Target sequence, an integron-associated effector binding protein domain-containing protein from Alteromonadales: MEVKSINLRSSTADCKEQPTVEWSNFDLSVRFKNWMNEDVQLNFFDVPHFKFLSSDESTVSNLSDDQVYEVQSSDLLENLIQCDEIAAEEGFKHWFIGFNEIGSFIEVVFRSFTEK

Starting binder sequence, a nanobody (VHH): QVQLQESGGGLVQAGGSLRLSCTTSGFTFNTGAASWFRQAPGEEREFVGAIDWRSGRTDYADSVEGRFTISRDNAKNTFYLQMNSLKTEDTAVYYCARREDGHGLTNSPDYYGVWGQGTQVTVSS

This is the structural model for those sequences.
Amino acid sequence: MEVKSINLRSSTADCKEQPTVEWSNFDLSVRFKNWMNEDVQLNFFDVPHFKFLSSDESTVSNLSDDQVYEVQSSDLLENLIQCDEIAAEEGFKHWFIGFNEIGSFIEVVFRSFTEK
Amino acid sequence: QVQLQESGGGLVQAGGSLRLSCTTSGFTFNTGAASWFRQAPGEEREFVGAIDWRSGRTDYADSVEGRFTISRDNAKNTFYLQMNSLKTEDTAVYYCARREDGHGLTNSPDYYGVWGQGTQVTVSS
């Protein structure tokens, strides 16, 4: 699996508490306090897929869980296209968002995102 | 080759309205995103709002939500910012920006590859 690092405005590293995740009407909200105890909200829009993964799962075991990654040439995106769940040129992205203090990733497929 | 041009800026009294336009030339966008940012003197560029070109979904900065509306006209390859109930704090140079096709909406300026030159909006009390 080939990935590239994503630099968000706020780091997900060293967040002491589990992030709060809400999914409604295909939109995913991830809220947490960053290492400076500031409130952060990531909003992902048009989400056909999201999943929690332990950092020791084989899919992500070679990734650093204090980082955010975008998957390049994603097999998951190709499968969603082949099943007609998304269209090829709609600009969907496949990210892993690491939360190192809880040893986990959030996997998300989305079109649009905001950081607040 | 791809160029964005803002128009419609000017001087307006607080409580008034303005409509900004952003016209694209050199390419037709079909599925990317379009956004407005603004910058007051001595400040960093601030997100105002964006529209996902395909879906029509919008997102706005909290400071303008309920007062500003983004719309688009696919036939003219143009998008707009309708600004109502203007405040002196809205005084800034307004920039339009586009993301290329295959990318959705975001409020981060780093993801926009095409920018206009800016238009001044001045709100007097």
């Amino acid at each position: 699996m080939e990935v590239k690092s994503i630099n968000l405005r706020s780091s997900t590293a060293d967040c002491k508490e589990q992030p709060t995740v809400e999914w409604s009407n295909f939109d995913l909200s991830v809220r947490f306090k960053n290492w400076m105890n500031e409130d952060v909200q990531l909003n992902f829009f048009d989400v056909p897929h999201f999943k929690f993964l332990s950092s020791d799962e084989s899919t992500v075991s070679n990734l650093s869980d204090d980082q955010v990654y975008e998957v390049q040439s994603s097999d998951l995106l190709e499968n969603l296209i082949q099943c007609d769940e998304i269209a090829a040129e709609e600009g969907f992205k496949h990210w892993f968002i690491g939360f190192n203090e809880i040893g986990s990733f959030i996997e998300v497929v989305f079109r649009s995102f905001t950081e607040k | 080759q791809v160029q964005l041009q803002e128009s419609g800026g000017g001087l307006v009294q607080a409580g008034g309205s303005l409509r900004l336009s952003c016209t694209t030339s050199g390419f037709t966008f079909n599925t990317g995103a379009a956004s407005w940012f603004r910058q007051a003197p001595g400040e960093e560029r601030e997100f105002v709002g964006a529209i996902d070109w395909r879906s029509g979904r919008t997102d706005y900065a909290d400071s303008v939500e309920g007062r500003f509306t983004i719309s688009r006209d696919n036939a003219k390859n143009t998008f707009y910012l309708q600004m109502n109930s203007l405040k002196t704090e809205d005084t800034a140079v307004y920039y339009c920006a586009r993301r290329e096709d295959g990318h959705g909406l975001t409020n981060s300026p780093d993801y926009y590859g095409v920018w206009g030159q800016g238009t001044q909006v001045t709100v007097s009390s």

The site centred on the target strand from R111 to K116, together with the loops I6 to R9 and E89 to G91 and residues D27, F45, D46, K93 and W95. Numbering is sequential along each chain, with no antibody scheme. All structures and outcomes here were predicted, and none was measured.

In the starting model, the binder's CDR3 ran along that strand, with G104 to N107 hydrogen-bonding to it and T106 and Y111 resting against target F113. In CDR2, binder D52 formed a salt bridge with target R111, binder R54 with target E90, and binder R57 with target D27 and D46. Each mutant was made from and compared with the template, meaning the best binder up to that point.

T106I ranked far below the starting design. Binder T106 had hydrogen-bonded to the backbone of target F113 and packed against that residue, whereas the mutant could not be placed reliably. Isoleucine keeps threonine's branched shape but is larger and has no hydroxyl, which suggested that the hydrogen bond, the small size or both mattered.

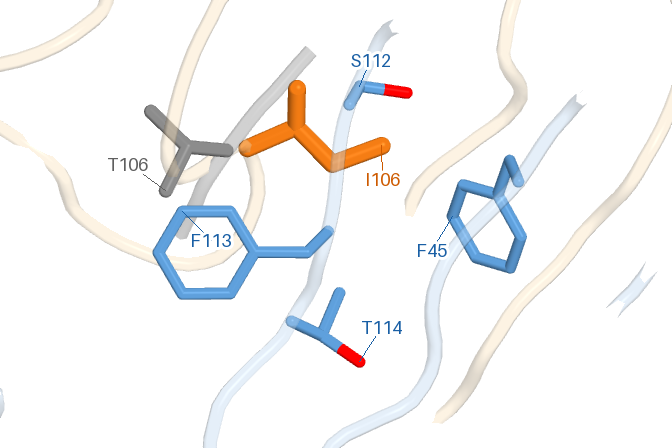
T106I beside target F45, S112, F113 and T114, with the old side chain gray, the new one orange and target residues blue. The close-ups each come from a single predicted structure, whose polar contacts are dashed; the text counts only contacts that most of the models share.

D52Y+R54K+G102K came out far behind the start in the prediction. No dependable complex emerged. Tyrosine could not reproduce the salt bridge from binder D52 to target R111, while lysine kept the charge that R54 had offered target E90. Binder G102 had only grazed target E89, G91 and K93. The missing acid was a plausible cause, but the substitutions were not separated.

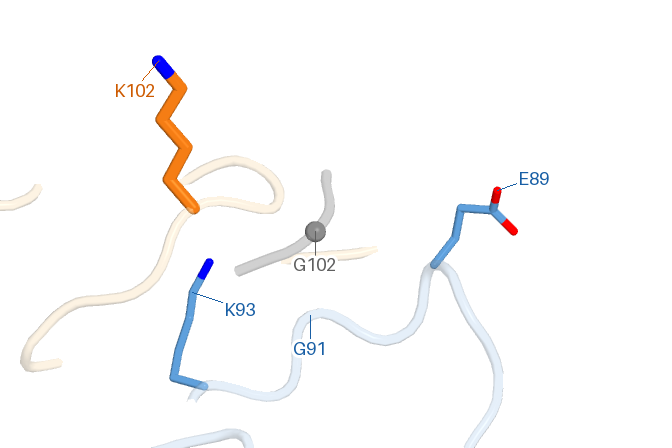
G102K laid onto the template's pose, near target E89, G91 and K93.

With G104F+L105Y+S108L, predicted binding was improved, and this mutant became the template. Binder G104 had made a backbone hydrogen bond with target R111, and F104 instead lay against K93, R111, S112 and F113. Y105 kept leucine's hydrogen bonds to target S112 and F113 and added packing on F45 and S112. L108 reached target L8, R9 and F113, where serine had only brushed R9.

Nearby, binder D101 paired with target K93, binder R99 came close to that same lysine, and the hydrogen bond of binder H103 moved from K93 to the backbone of target E89. The larger side chains probably buried more surface around the strand, though none could be credited alone.

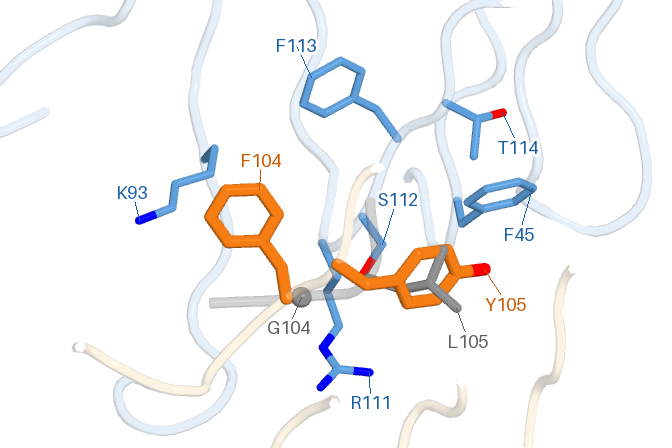
L105Y and G104F among target F45, K93 and R111 to T114.

R54S+Y105G+N107S scored far below the new template. Each substitution shortened a side chain that had touched the target: R54 at E90, Y105 at F45 and S112, and N107 at T114 and E115. The prediction settled on no clear binding mode. Lost packing, perhaps with a looser CDR3 backbone from the glycine, was a reasonable explanation.

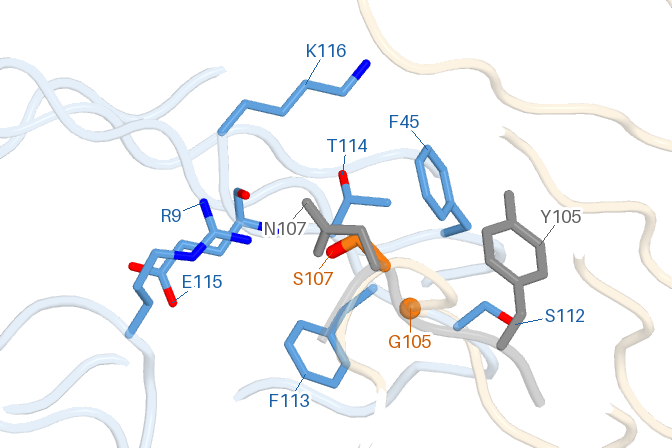
Y105G and N107S laid onto the template's pose, with target F45 and S112 to K116.

R54Y+N107Y+Y111H also ranked far lower. Its placement was uncertain, so only the old contacts could be read. Binder R54 had leaned on target E90, N107 had hydrogen-bonded to the backbone of target E115, and Y111 had bonded to the backbone of target N7 while covering F113. The new rings may have fitted these spots poorly, but the fault could not be assigned.

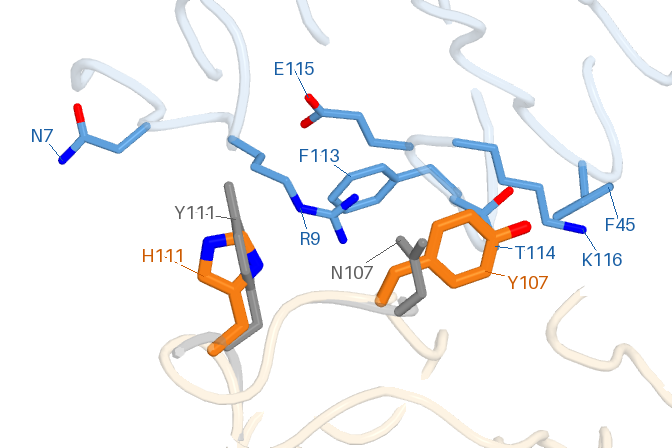
N107Y and Y111H laid onto the template's pose, near target N7, F113, T114 and E115.

Y105L+T106I sharply reduced predicted binding and left no trustworthy pose. It removed the tyrosine ring that lay on target F45 and S112, along with the threonine hydroxyl beside the target F113 backbone. Leucine at 105 had been compatible with the starting complex, while T106I alone had disrupted it, so isoleucine was the likelier cause.

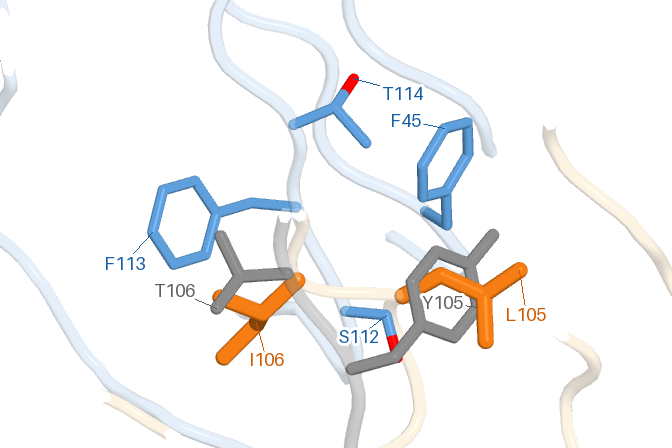
Y105L and T106I laid onto the template's pose, with target F45 and S112 to T114.

R99P+H103Y came out ahead in the prediction and was carried forward. Binder R99 had sat near the like charge of target K93, and proline made no lasting target contact, so relief of repulsion was a possible benefit. Binder H103 had touched target G91 and bonded to the E89 backbone, whereas Y103 made a backbone hydrogen bond to target R111. The gain came even though binder D101 lost its salt bridge to target K93 and F104 lost its packing on target R111 and F113.

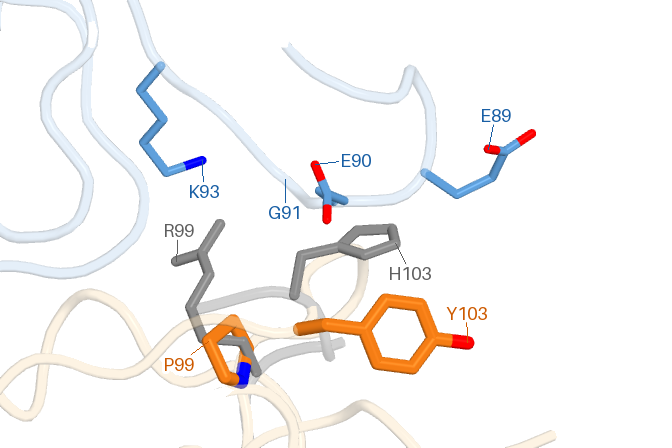
H103Y and R99P with target E89, E90, G91 and K93.

T106R fell far behind this template, and the binder had no well-defined position on the target. A long, charged side chain replaced the compact threonine that had packed on target F113 and bonded to its backbone. Arginine can donate hydrogen bonds too, so polarity alone was apparently insufficient without threonine's short reach.

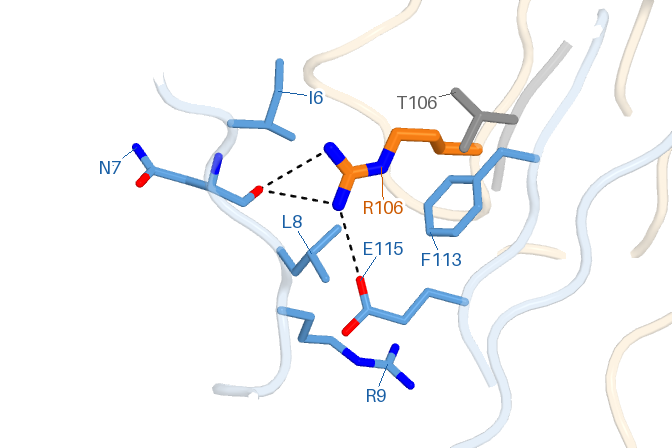
T106R with target I6 to R9, F113 and E115.

F104G+Y105G+T106W ranked far lower than the template. The glycines stripped away the rings that had covered target K93, S112 and F45, while tryptophan put a bulky group where threonine had met the target F113 backbone. No reliable complex was predicted. Lost packing and crowding at 106 could each have contributed.

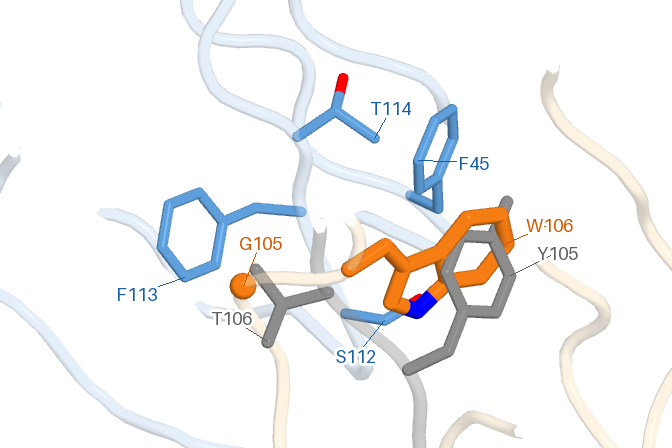
T106W and Y105G beside target F45 and S112 to T114.

Y103H scored above the template and replaced it. The restored histidine kept the backbone hydrogen bond to target R111 and added one between its own backbone and that of target E90, suggesting that the smaller ring let the loop settle better. This mutant differed from the G104F+L105Y+S108L template only by R99P, so the successive gains showed that R99P was favorable in itself.

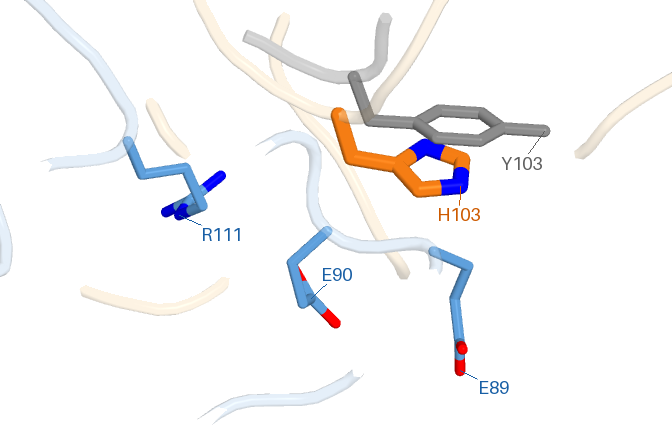
Y103H near target E89, E90 and R111.

For D52N+R54A+H103D, predicted binding was greatly reduced. Binder N52 made a hydrogen bond to target R111 in place of aspartate's salt bridge, and A54 gave up arginine's packing and charge pairing with target E90. D103 formed its own salt bridge to target R111 but lost histidine's backbone bonds, and binder F104 slipped off target S112. The new ion pair evidently did not offset the rest, perhaps partly because it put an acid near target E89 and E90.

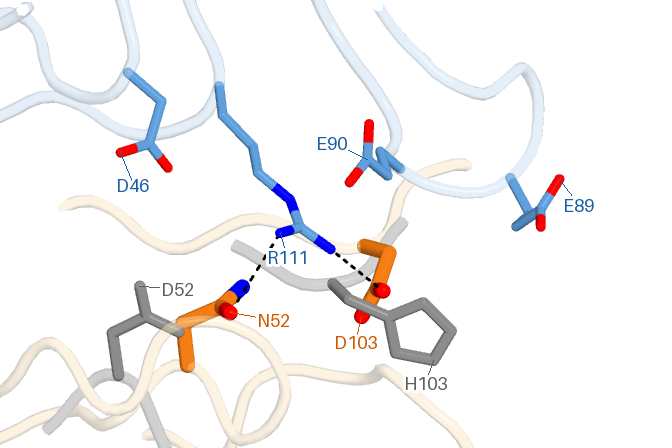
H103D and D52N with target D46, E89, E90 and R111.

R57L+H103W+L108E came out far behind, with no convincing bound arrangement. Leucine could not replace the salt bridges from binder R57 to target D27 and D46. Tryptophan added bulk where H103 had bonded to target E90 and R111, and glutamate brought charge where L108 had packed on target R9, F113 and E115. Any of these might have accounted for the drop.

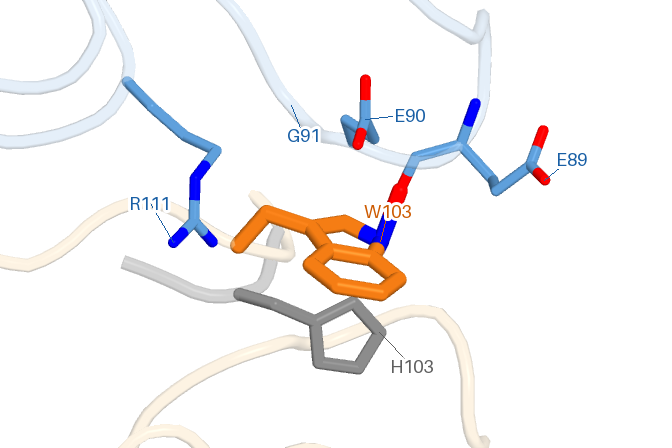
H103W beside target E89 to G91 and R111.

F104D scored far below the template. The phenyl ring had lain across target K93, R111 and S112, but aspartate only skimmed R111 and S112, and binder D59 lost a salt bridge to target K116. Despite the basic neighbours, the acid found no ionic partner. This patch seemed to reward a broad nonpolar face against the long lysine and arginine side chains more than an opposite charge.

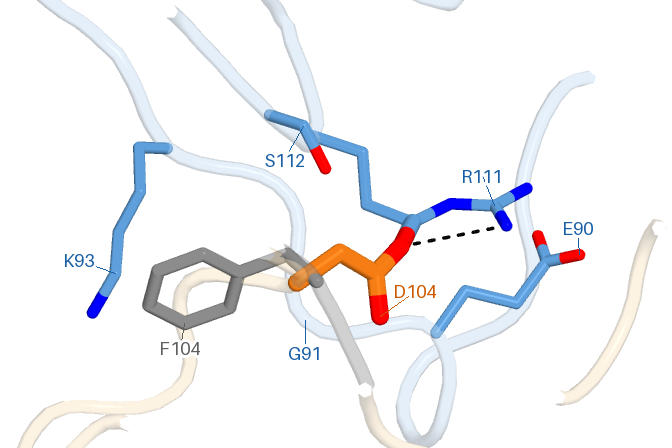
F104D among target E90, G91, K93, R111 and S112.

T106Y+Y111L ranked much lower and could not be positioned with confidence. Both original binder residues had rested on target F113, and T106 had also bonded to its backbone. The result fitted the poor showing of other large residues at 106, leaving the cost of Y111L unknown.

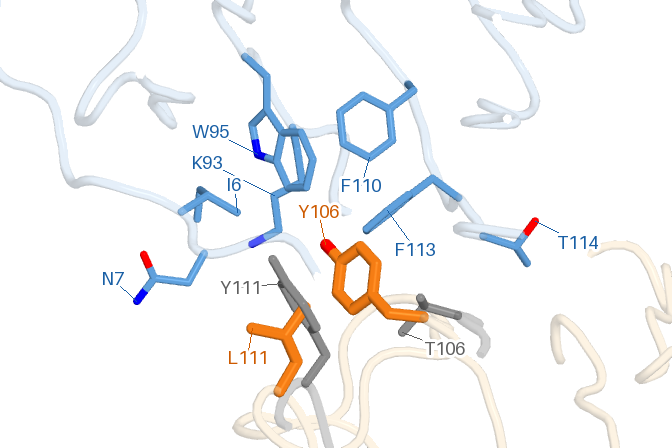
T106Y and Y111L with target I6, N7, W95, F113 and T114.

G102N reduced predicted binding, though less severely. Binder G102 had been at the fringe of target E89, E90 and G91, and asparagine found no stable contact, while binder L108 gained packing on target L8. The contacts did not explain the decline. Glycine may have allowed a loop shape that asparagine adopted less easily.

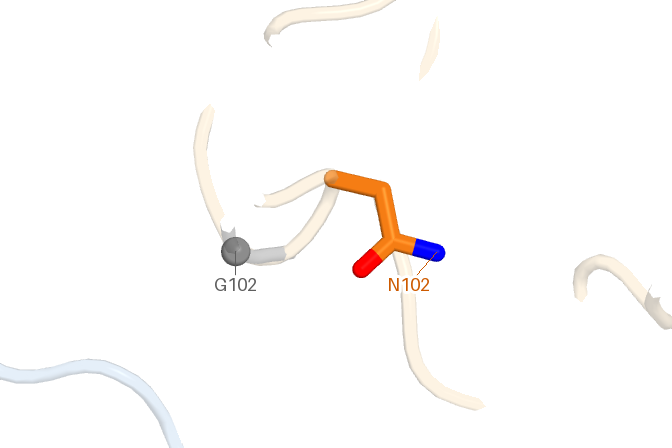
G102N, with the old binder laid onto the new pose and no target residue close enough to draw.

H103G+N107F fell far below the template in the prediction. G103 lost histidine's backbone bonds to target E90 and R111. F107 lay against target R9 and E115, but without asparagine's hydrogen bond to the E115 backbone or its packing on T114. Elsewhere, binder R57 lost its salt bridge to target D46 and F104 left target K93. New contacts, including binder D101 with target K93 and binder D59 with target T114, apparently did not compensate.

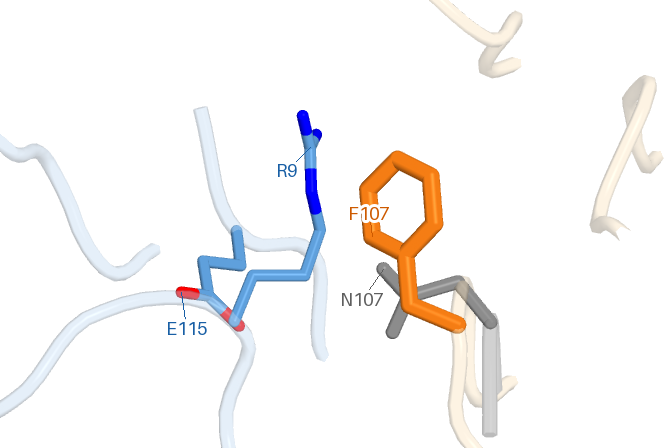
N107F near target R9 and E115, with the old binder laid onto the new pose.

With F104I+N107F, predicted binding was again strongly reduced, and the pose was unresolved. Isoleucine kept position 104 nonpolar but lacked the flat ring that had covered target K93, R111 and S112. Phenylalanine at 107 had no amide to offer the target E115 backbone. N107F was shared with the previous mutant, which made it suspect, although it was never tested alone.

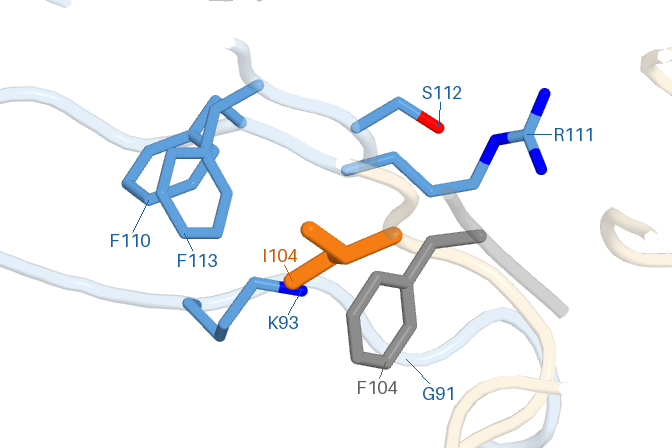
F104I laid onto the template's pose, with target K93 and F110 to F113.

G102R+Y111F ranked lower than the template. Binder F111 kept tyrosine's contact with target F113 and extended to I6 and W95, while R102 held no steady contact where glycine had skirted the target's acidic loop. Binder D101 paired with target K93, and H103 gained contacts with target E89 and E90. These additions did not explain the decline. Losing glycine at 102 may have been costly, as with G102N, but the effect of Y111F remained open.

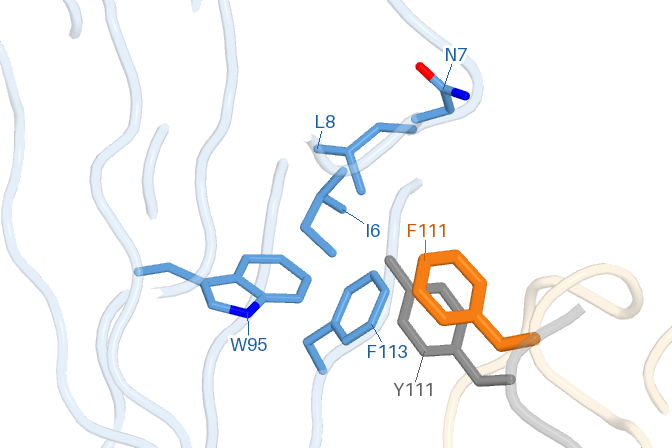
Y111F among target I6, N7, L8, W95 and F113.

The best design overall was the template left by Y103H, which differed from the start by R99P+G104F+L105Y+S108L. It ranked far above the starting design, and its interface was predicted with confidence.

Final binder sequence: QVQLQESGGGLVQAGGSLRLSCTTSGFTFNTGAASWFRQAPGEEREFVGAIDWRSGRTDYADSVEGRFTISRDNAKNTFYLQMNSLKTEDTAVYYCARPEDGHFYTNLPDYYGVWGQGTQVTVSS

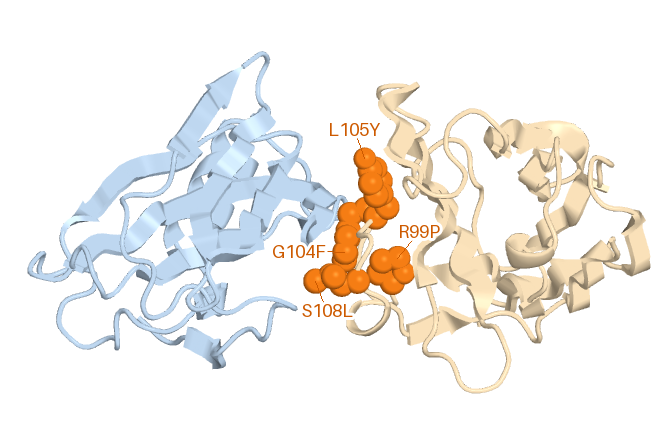
The whole final complex, with the target pale blue, the binder pale orange and the side chains that differ from the start as orange spheres.

The predictions favored a CDR3 that hydrogen-bonded along the target strand from R111 to E115 and covered the surface beside it. That meant aromatic rings at binder 104 and 105, against target K93, R111, S112 and F45, and leucine at 108, against target R9, F113 and E115, with their benefit shown as a group. Threonine at 106 was the clearest polar preference, since every mutant carrying a larger residue there fell far behind. Histidine was preferred to tyrosine at 103, proline to arginine at 99, and glycine to asparagine at 102.

On the weaker evidence of combined substitutions, the predictions also favored keeping the binder's amide at 107, its aromatic ring at 111, and the CDR2 charges D52, R54 and R57, facing target R111, E90 and the D27 and D46 pair, respectively. They argued against bulk at 106, an acid at 104, positive charge at 99 near target K93, and trading hydrogen bonds along the strand for extra hydrophobic contact.